Engineer: The target is the nucleoid-associated protein BWX88_04205 from Planctomycetota: MFGDIGKMLKMAGQLKTKLPEVRQRIQSSQFTGQSAGGRVRAVVNGKLGLETLEIQPELLAELSADGSLDASLLGDLLKVAISDGQQQAADAMQQAMMELTGGMKLPGMDGLF

The starting design is a 63-residue minibinder: NKSEEELLFELDLLIEEFSEKKREIRDRGDEEEEEELAEELREALANFFRSFFKLYERSIFDD

A model of the two together, with the target as the first chain:
Amino acid sequence: MFGDIGKMLKMAGQLKTKLPEVRQRIQSSQFTGQSAGGRVRAVVNGKLGLETLEIQPELLAELSADGSLDASLLGDLLKVAISDGQQQAADAMQQAMMELTGGMKLPGMDGLF
Amino acid sequence: NKSEEELLFELDLLIEEFSEKKREIRDRGDEEEEEELAEELREALANFFRSFFKLYERSIFDD
């Protein structure tokens, strides 16, 4: 009990130095999401922005097998790839947060992502 | 919108406030007050963390 306040204050002091370092590290990272067996690839940066979106031509041919492109399915596959990349970025931020807290549980941390 | 520097300065103020409160309570030796202070500090740190992540989210959209 007595040590909890002291540990929390020590952690808080470390946050002043560590948070800018974590933010810069995450912001300089890229995360690649995929769908359609890797034929759609989305690179998401650490600011959760989409940097690139690549679609293999073979996928477009497959989605056009009935004579016209299935635009709705293509859109869904793009969303899946982008979401996959964004989830990887969110996971990286969550891991960095857990490292900064030293494993200490804070109220409402689960809802930050 | 608060900057990162402003949030970190507020963290310094929070640390000073709770360090003084901890010292005052320890002088009285009241374990219940210490537990209440610990809960207050946990909430304050959680609020700080949420504010920092809101700042991170805004930097994404304010680019």

Where do they meet?

Analyst: Two binder helices lie along a largely hydrophobic target surface. It includes the helical stretch from Phe2 to Gln27, helical Met93 and Met97, and loops around Gly46 and Pro107. Every structure and outcome here is computed, with changes in binding reflecting how a predictive model rates each variant's interface. Each mutant is compared with the template, the best design so far.

Engineer: Binder Phe52, in the second helix, rests on target Leu19. What does F52Y do?

Analyst: The calculation has no real preference, so the template stays. Tyr52 keeps that contact, hydrogen-bonds to the Leu19 backbone and reaches target Arg23, with no evident net benefit.

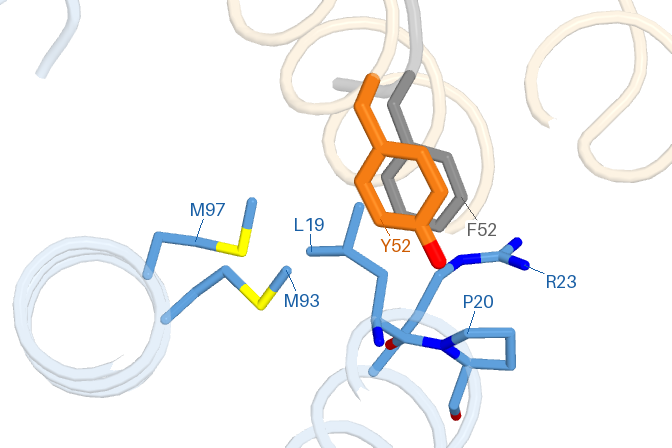
F52Y near target Leu19 and Arg23, with the old side chain gray, the new one orange and target residues blue. Here and below, any dashes link polar atoms that lie close in one sampled model; only those that persist from model to model count as bonds in the text.

Engineer: How about L41R with Y56V? In the second helix, Leu41 touches target Ile5, Met8 and Leu9, while Tyr56 touches Met93 and hydrogen-bonds to the Gly46 backbone.

Analyst: The calculation strongly disfavors them and finds no reliable binding arrangement. A charge in a hydrophobic patch and the loss of tyrosine's ring and hydroxyl are both plausible causes.

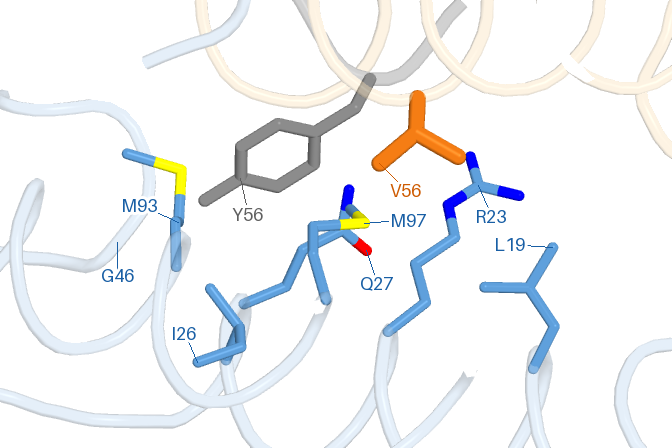
Y56V near target Gly46 and Met93.

Engineer: And L37F with L41Y? Both leucines contact target Ile5, and Leu41 also meets Met8 and Leu9.

Analyst: This mutant is heavily disfavored too, and its placement is too uncertain to read contacts from. Two aromatic rings may crowd a spot that accommodates leucines.

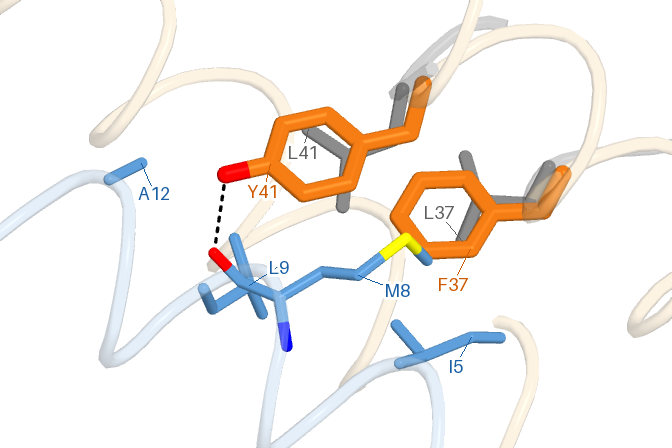
L37F and L41Y near target Ile5, Met8 and Leu9.

Engineer: Suppose R50D accompanies F52Y. Binder Arg50 hydrogen-bonds to the backbone of target Pro107, and Phe52 lies against Leu19.

Analyst: The pair is favored by the calculation and becomes the template. Asp50 only grazes target Leu112 and Phe113, while Tyr52 bonds to the Leu19 backbone and adds contacts with Met93 and Met97. Since F52Y alone is neutral, Asp50 may help the tyrosine settle between the target's helices.

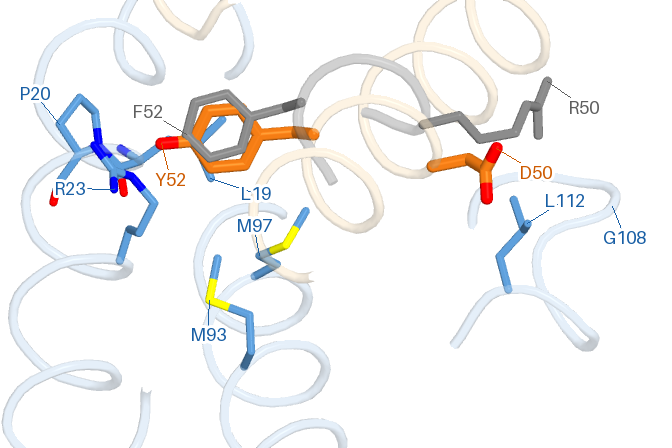
R50D and F52Y near target Leu19, Met93, Met97 and Leu112.

Engineer: What about F48I with S59W? Phe48, in the second helix, contacts target Leu15 and Leu19; Ser59, in the binder's tail, brushes Gln27.

Analyst: The calculation disfavors that combination. Trp59 finds target Arg23, but Ile48 has no lasting contact. The shorter, branched side chain probably cannot span the ring's space.

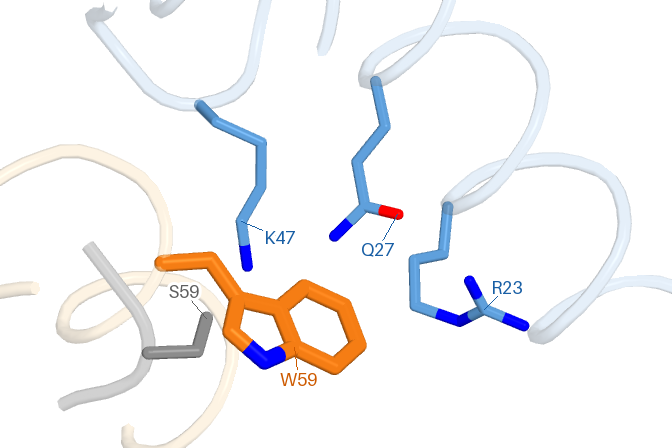
S59W near target Arg23 and Gln27, with the old binder overlaid on the new pose.

Engineer: Take L11F with E43D. Leu11, in the first helix, sits against target Ala12 and Leu15, and Glu43, in the second, hardly reaches Pro107.

Analyst: They are disfavored by a wide margin. Phe11 meets target Ala12, Gly13 and Lys16 instead of Leu15, and Asp43 makes no steady contact. Binder Asp12 and Ile15 also lose packing, so the ring may be displacing the first helix.

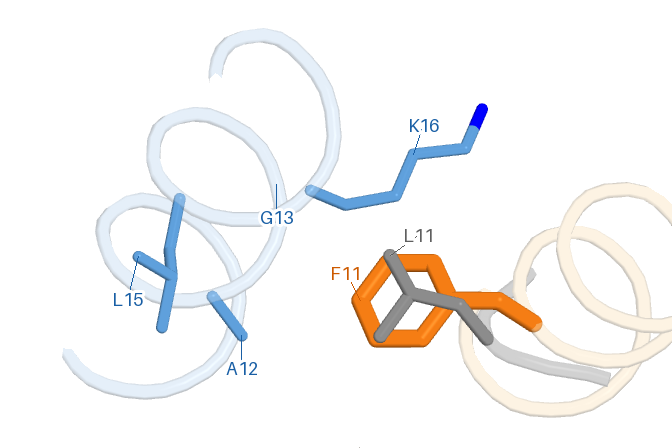
L11F near target Ala12, Gly13, Leu15 and Lys16.

Engineer: E39Y with R42M? In the second helix, Glu39 skims target Pro107. Arg42 forms a salt bridge with Asp4 and lies against Met8, Leu106 and Pro107.

Analyst: The calculation favors the template over this mutant. Met42 keeps the nonpolar contacts but cannot pair with target Asp4, and Tyr39 finds no stable partner. The missing salt bridge is a likely cost, though not an isolated one.

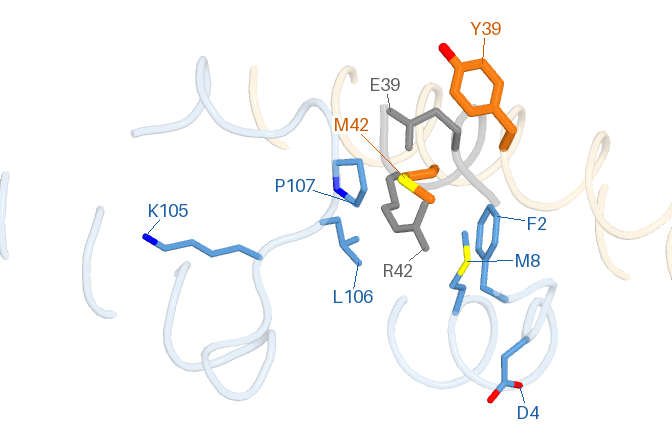
E39Y and R42M near target Asp4, Met8, Leu106 and Pro107.

Engineer: Binder Glu4, early in the first helix, touches target Pro20 and forms a salt bridge with Arg23. What happens with E4G?

Analyst: It is disfavored. Gly4 loses both partners, and binder Tyr52 loses its hydrogen bond to target Leu19. The charge pair probably anchors this end, and glycine may also loosen the helix.

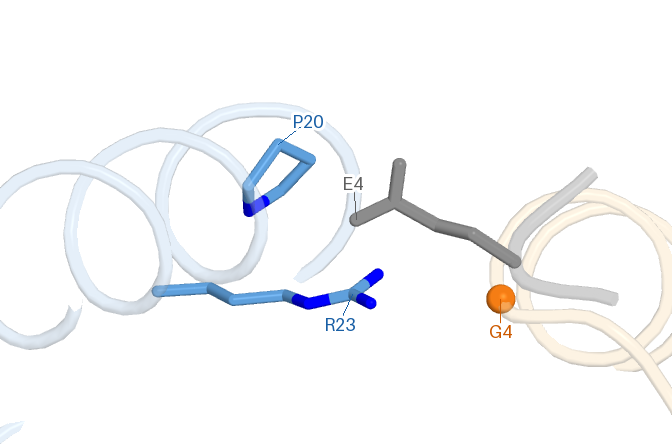
E4G near target Pro20 and Arg23.

Engineer: Consider L11M with Y56R. Leu11 contacts target Ala12 and Leu15. Tyr56 touches Ile26, Gln27 and Met93 and bonds to the Gly46 backbone.

Analyst: The calculation comes down strongly against them. The binder's Met11 trades target Leu15 for Lys16, Arg56 makes only glancing contacts, and binder Phe49 slips off target Met97 and Thr101. Arginine seems a poor substitute for the ring, although either mutation could contribute.

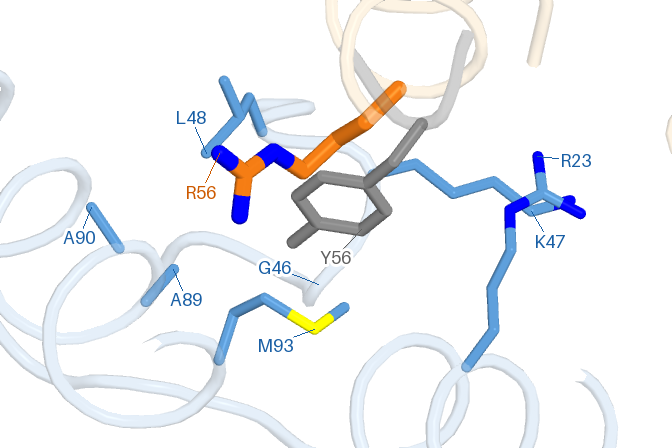
Y56R near target Arg23, Gly46, Lys47 and Met93.

Engineer: What of F48L alone, at the binder ring that meets target Leu15 and Leu19?

Analyst: It is sharply disfavored. The new leucine holds no steady contact, and binder Leu11 loses target Ala12. As with isoleucine, being hydrophobic seems insufficient without phenylalanine's reach and flat shape.

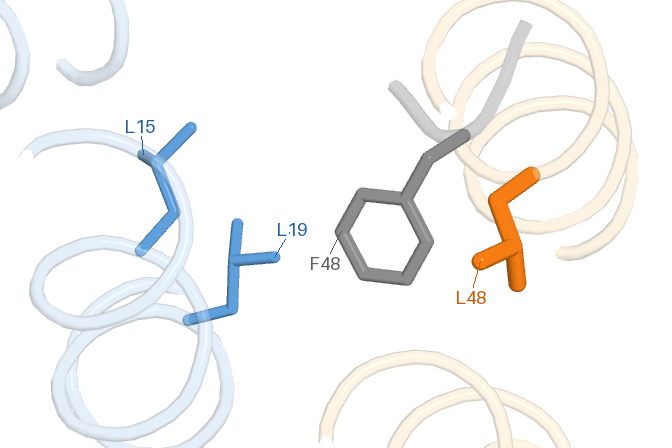
F48L near target Leu15 and Leu19.

Engineer: And the reversal Y52F? Binder Tyr52 bonds to the backbone of target Leu19 and touches Leu19, Met93 and Met97.

Analyst: Going back is disfavored by the calculation. Phe52 retains Leu19 and Met97 but loses the hydrogen bond and Met93. The hydroxyl evidently helps when Asp50 is present, so the earlier gain appears to depend on the combination.

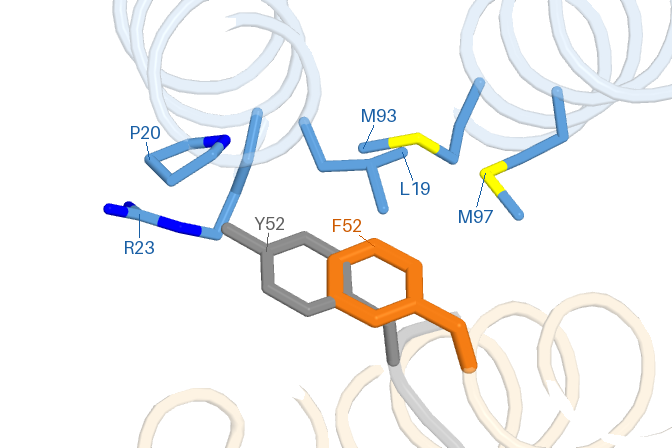
Y52F near target Leu19, Met93 and Met97.

Engineer: How does F18W fare with A38E? Phe18, in the first helix, grazes target Leu9, and Ala38, in the second, contacts Ile5.

Analyst: The calculation disfavors them heavily. Trp18 still only grazes Leu9. Glu38 touches target Ile5 and Met8 but brings its negative charge close to Asp4, so repulsion is a reasonable suspect.

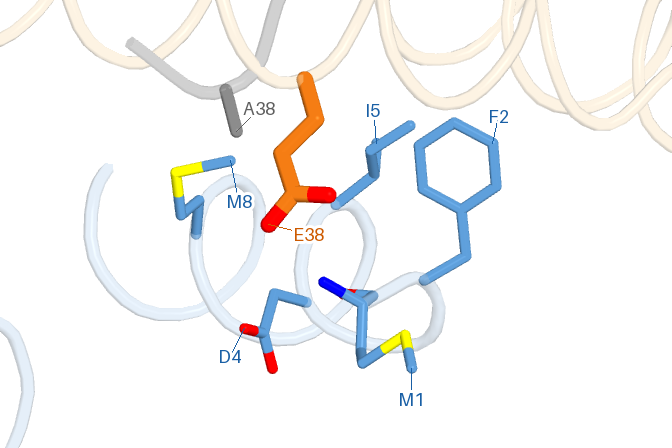
A38E near target Asp4, Ile5 and Met8.

Engineer: Binder Phe49, in the second helix, contacts target Met11, Leu15, Met97, Thr101 and Leu106. What does F49M do?

Analyst: This mutation is favored and joins the template. Met49 keeps target Leu15 and Met97, exchanging the others for Leu19 and Met109, and binder Tyr52 gains Arg23. A flexible chain may fit this hydrophobic hollow better than a rigid ring.

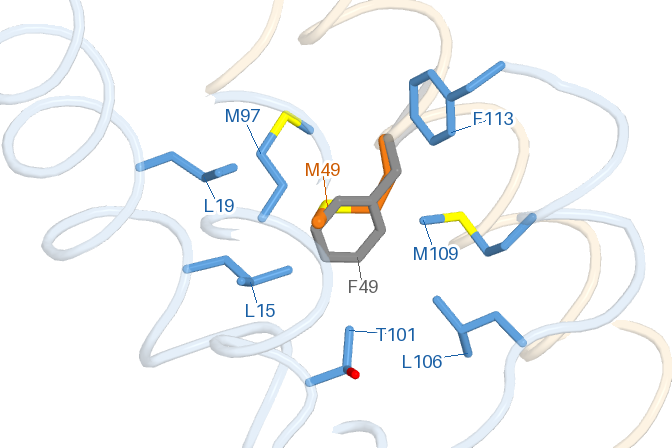
F49M near target Leu15, Leu19, Met97 and Met109.

Engineer: What about Y52M with Y56V? Tyr52 touches target Leu19, Arg23, Met93 and Met97, and Tyr56 touches Arg23, Ile26, Gln27, Gly46 and Met93. They hydrogen-bond to the Leu19 and Gly46 backbones, respectively.

Analyst: The calculation disfavors the double swap. Met52 contacts target Leu15, Leu19 and Leu100, and Val56 contacts Met93 and Met97. Both hydrogen bonds vanish, and the rearranged packing apparently cannot compensate.

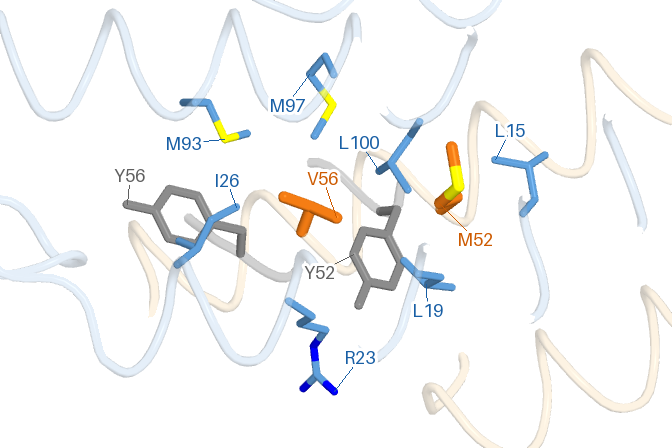
Y52M and Y56V near target Leu15, Leu19, Met93 and Met97.

Engineer: S19I with R26V? Both are in the first helix, where Ser19 brushes target Leu9 and Arg26 rests on Phe2.

Analyst: The calculation is essentially indifferent, and neither is carried forward. Ile19 still only brushes Leu9, and Val26 lets go of Phe2, suggesting that these edge contacts contribute little.

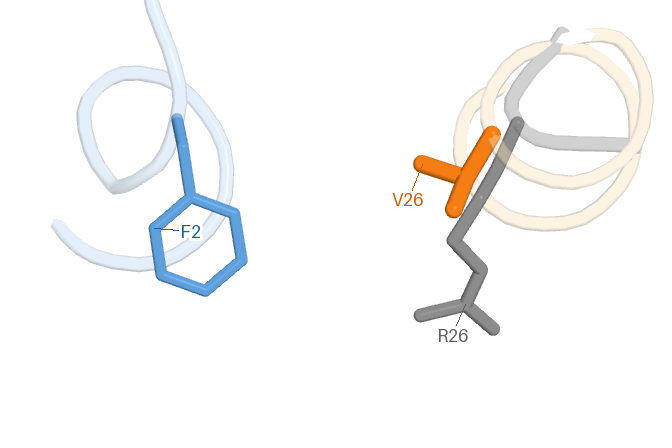
R26V near target Phe2.

Engineer: Then R26W with L41Q? Arg26 touches target Phe2, and Leu41 covers Ile5, Met8 and Leu9.

Analyst: That mutant is disfavored. Trp26 has no consistent partner, and Gln41 keeps only target Met8. Because losing the Phe2 contact was tolerated in the previous mutant, the likelier cause is a polar amide in the hydrophobic patch.

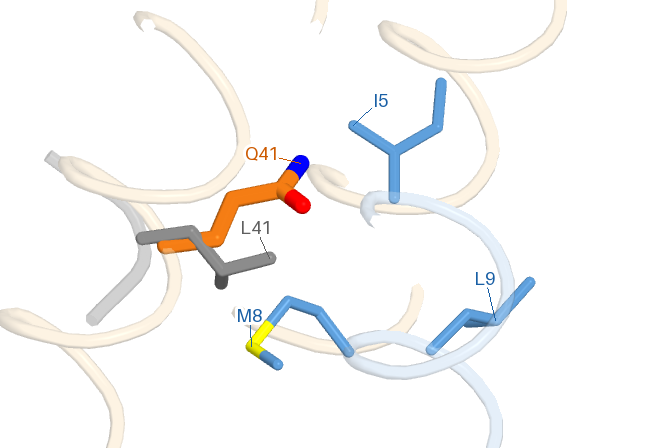
L41Q near target Ile5, Met8 and Leu9.

Engineer: How about F53Y with Y56A? Phe53, in the second helix, meets target Ala90, Met93, Gln94 and Met97. Tyr56 spans Arg23, Ile26, Gln27 and Met93 and bonds to Gly46.

Analyst: The template is favored over them. Tyr53 keeps only target Gln94 and Met97, and Ala56 only Arg23 and Met93. Binder Ser59 gains a hydrogen bond to Arg23, but that apparently cannot offset the thinner packing and lost Gly46 bond.

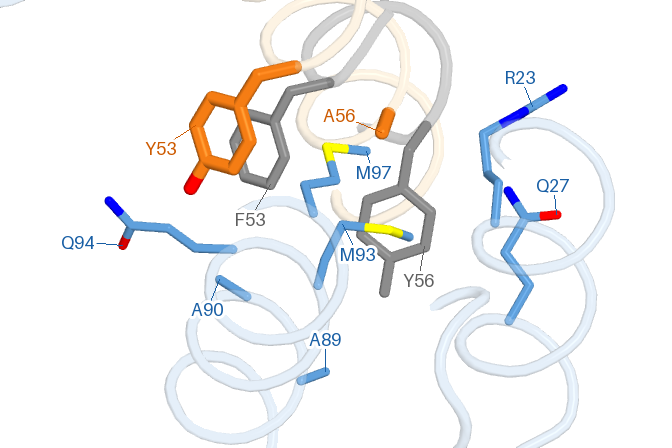
F53Y and Y56A near target Arg23, Met93, Gln94 and Met97.

Engineer: And E34Q with I60A? Glu34, in the second helix, contacts target Phe2, and Ile60, in the tail, contacts Lys47 and Leu48.

Analyst: The calculation favors this mutant, making it the template. Gln34 stays on Phe2, while Ala60 has no steady contact. These contacts do not explain the gain, and neither mutation can be credited separately.

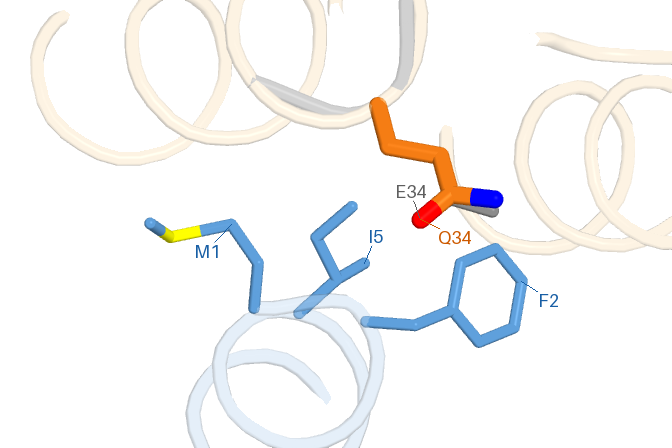
E34Q near target Met1, Phe2 and Ile5.

Engineer: Binder Phe53 now touches target Ala90, Met93, Gln94, Met97 and Phe113. What does F53N do?

Analyst: It is strongly disfavored by the calculation. Asn53 abandons those partners, hydrogen-bonding to the backbone of target Gly111 and touching Leu112. A small polar side chain probably leaves the methionine surface poorly covered.

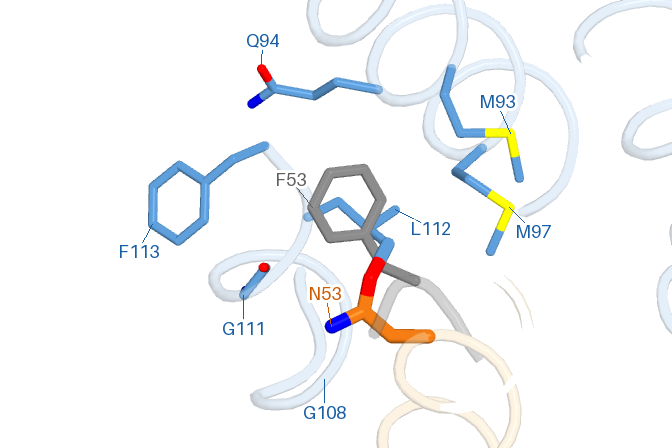
F53N near target Met93, Met97, Gly111 and Leu112.

Engineer: Which design is best overall?

Analyst: The one carrying E34Q, F49M, R50D, F52Y and I60A. The calculation strongly favors it over the start and models its interface with confidence. Its sequence is: NKSEEELLFELDLLIEEFSEKKREIRDRGDEEEQEELAEELREALANFMDSYFKLYERSAFDD

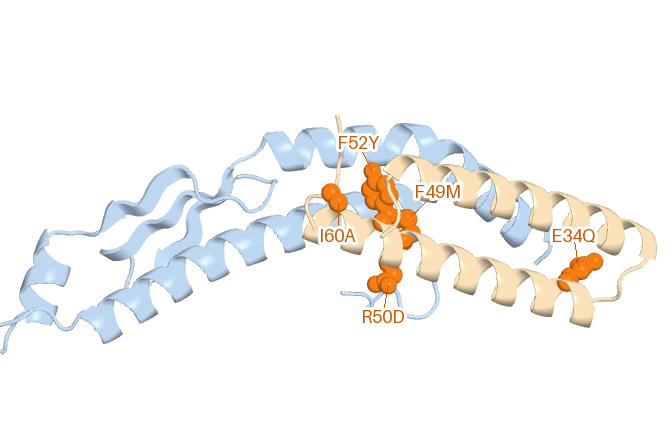
The whole final complex, with the target pale blue, the binder pale orange and side chains that differ from the start as orange spheres.

Engineer: So what does this target want from a binder?

Analyst: The predictions favor a closely fitted hydrophobic face on the second helix. That means Phe48 against target Leu19, flexible Met49 among Leu15, Leu19 and Met97, and Phe53 over Met93 and Met97. They also favor tyrosines at binder positions 52 and 56 that reach the target's Leu19 and Gly46 backbones, with Asp50 accompanying Tyr52.

Around that core, they favor keeping the salt bridges from binder Glu4 to target Arg23 and from binder Arg42 to target Asp4. Binder Leu37, Ala38 and Leu41 appear to suit the target's Ile5 patch, and Leu11 the surface at Ala12, though that evidence comes from paired mutations. Gln34 and Ala60 are favored together, while binder positions 19 and 26 seem tolerant.

The predictions argue against shrinking binder Phe48, putting a small polar residue at 53 or glycine at 4. Less directly, they warn against replacing Tyr56, putting polar or bulky groups at 11 or 41, and placing a negative charge at 38 beside target Asp4.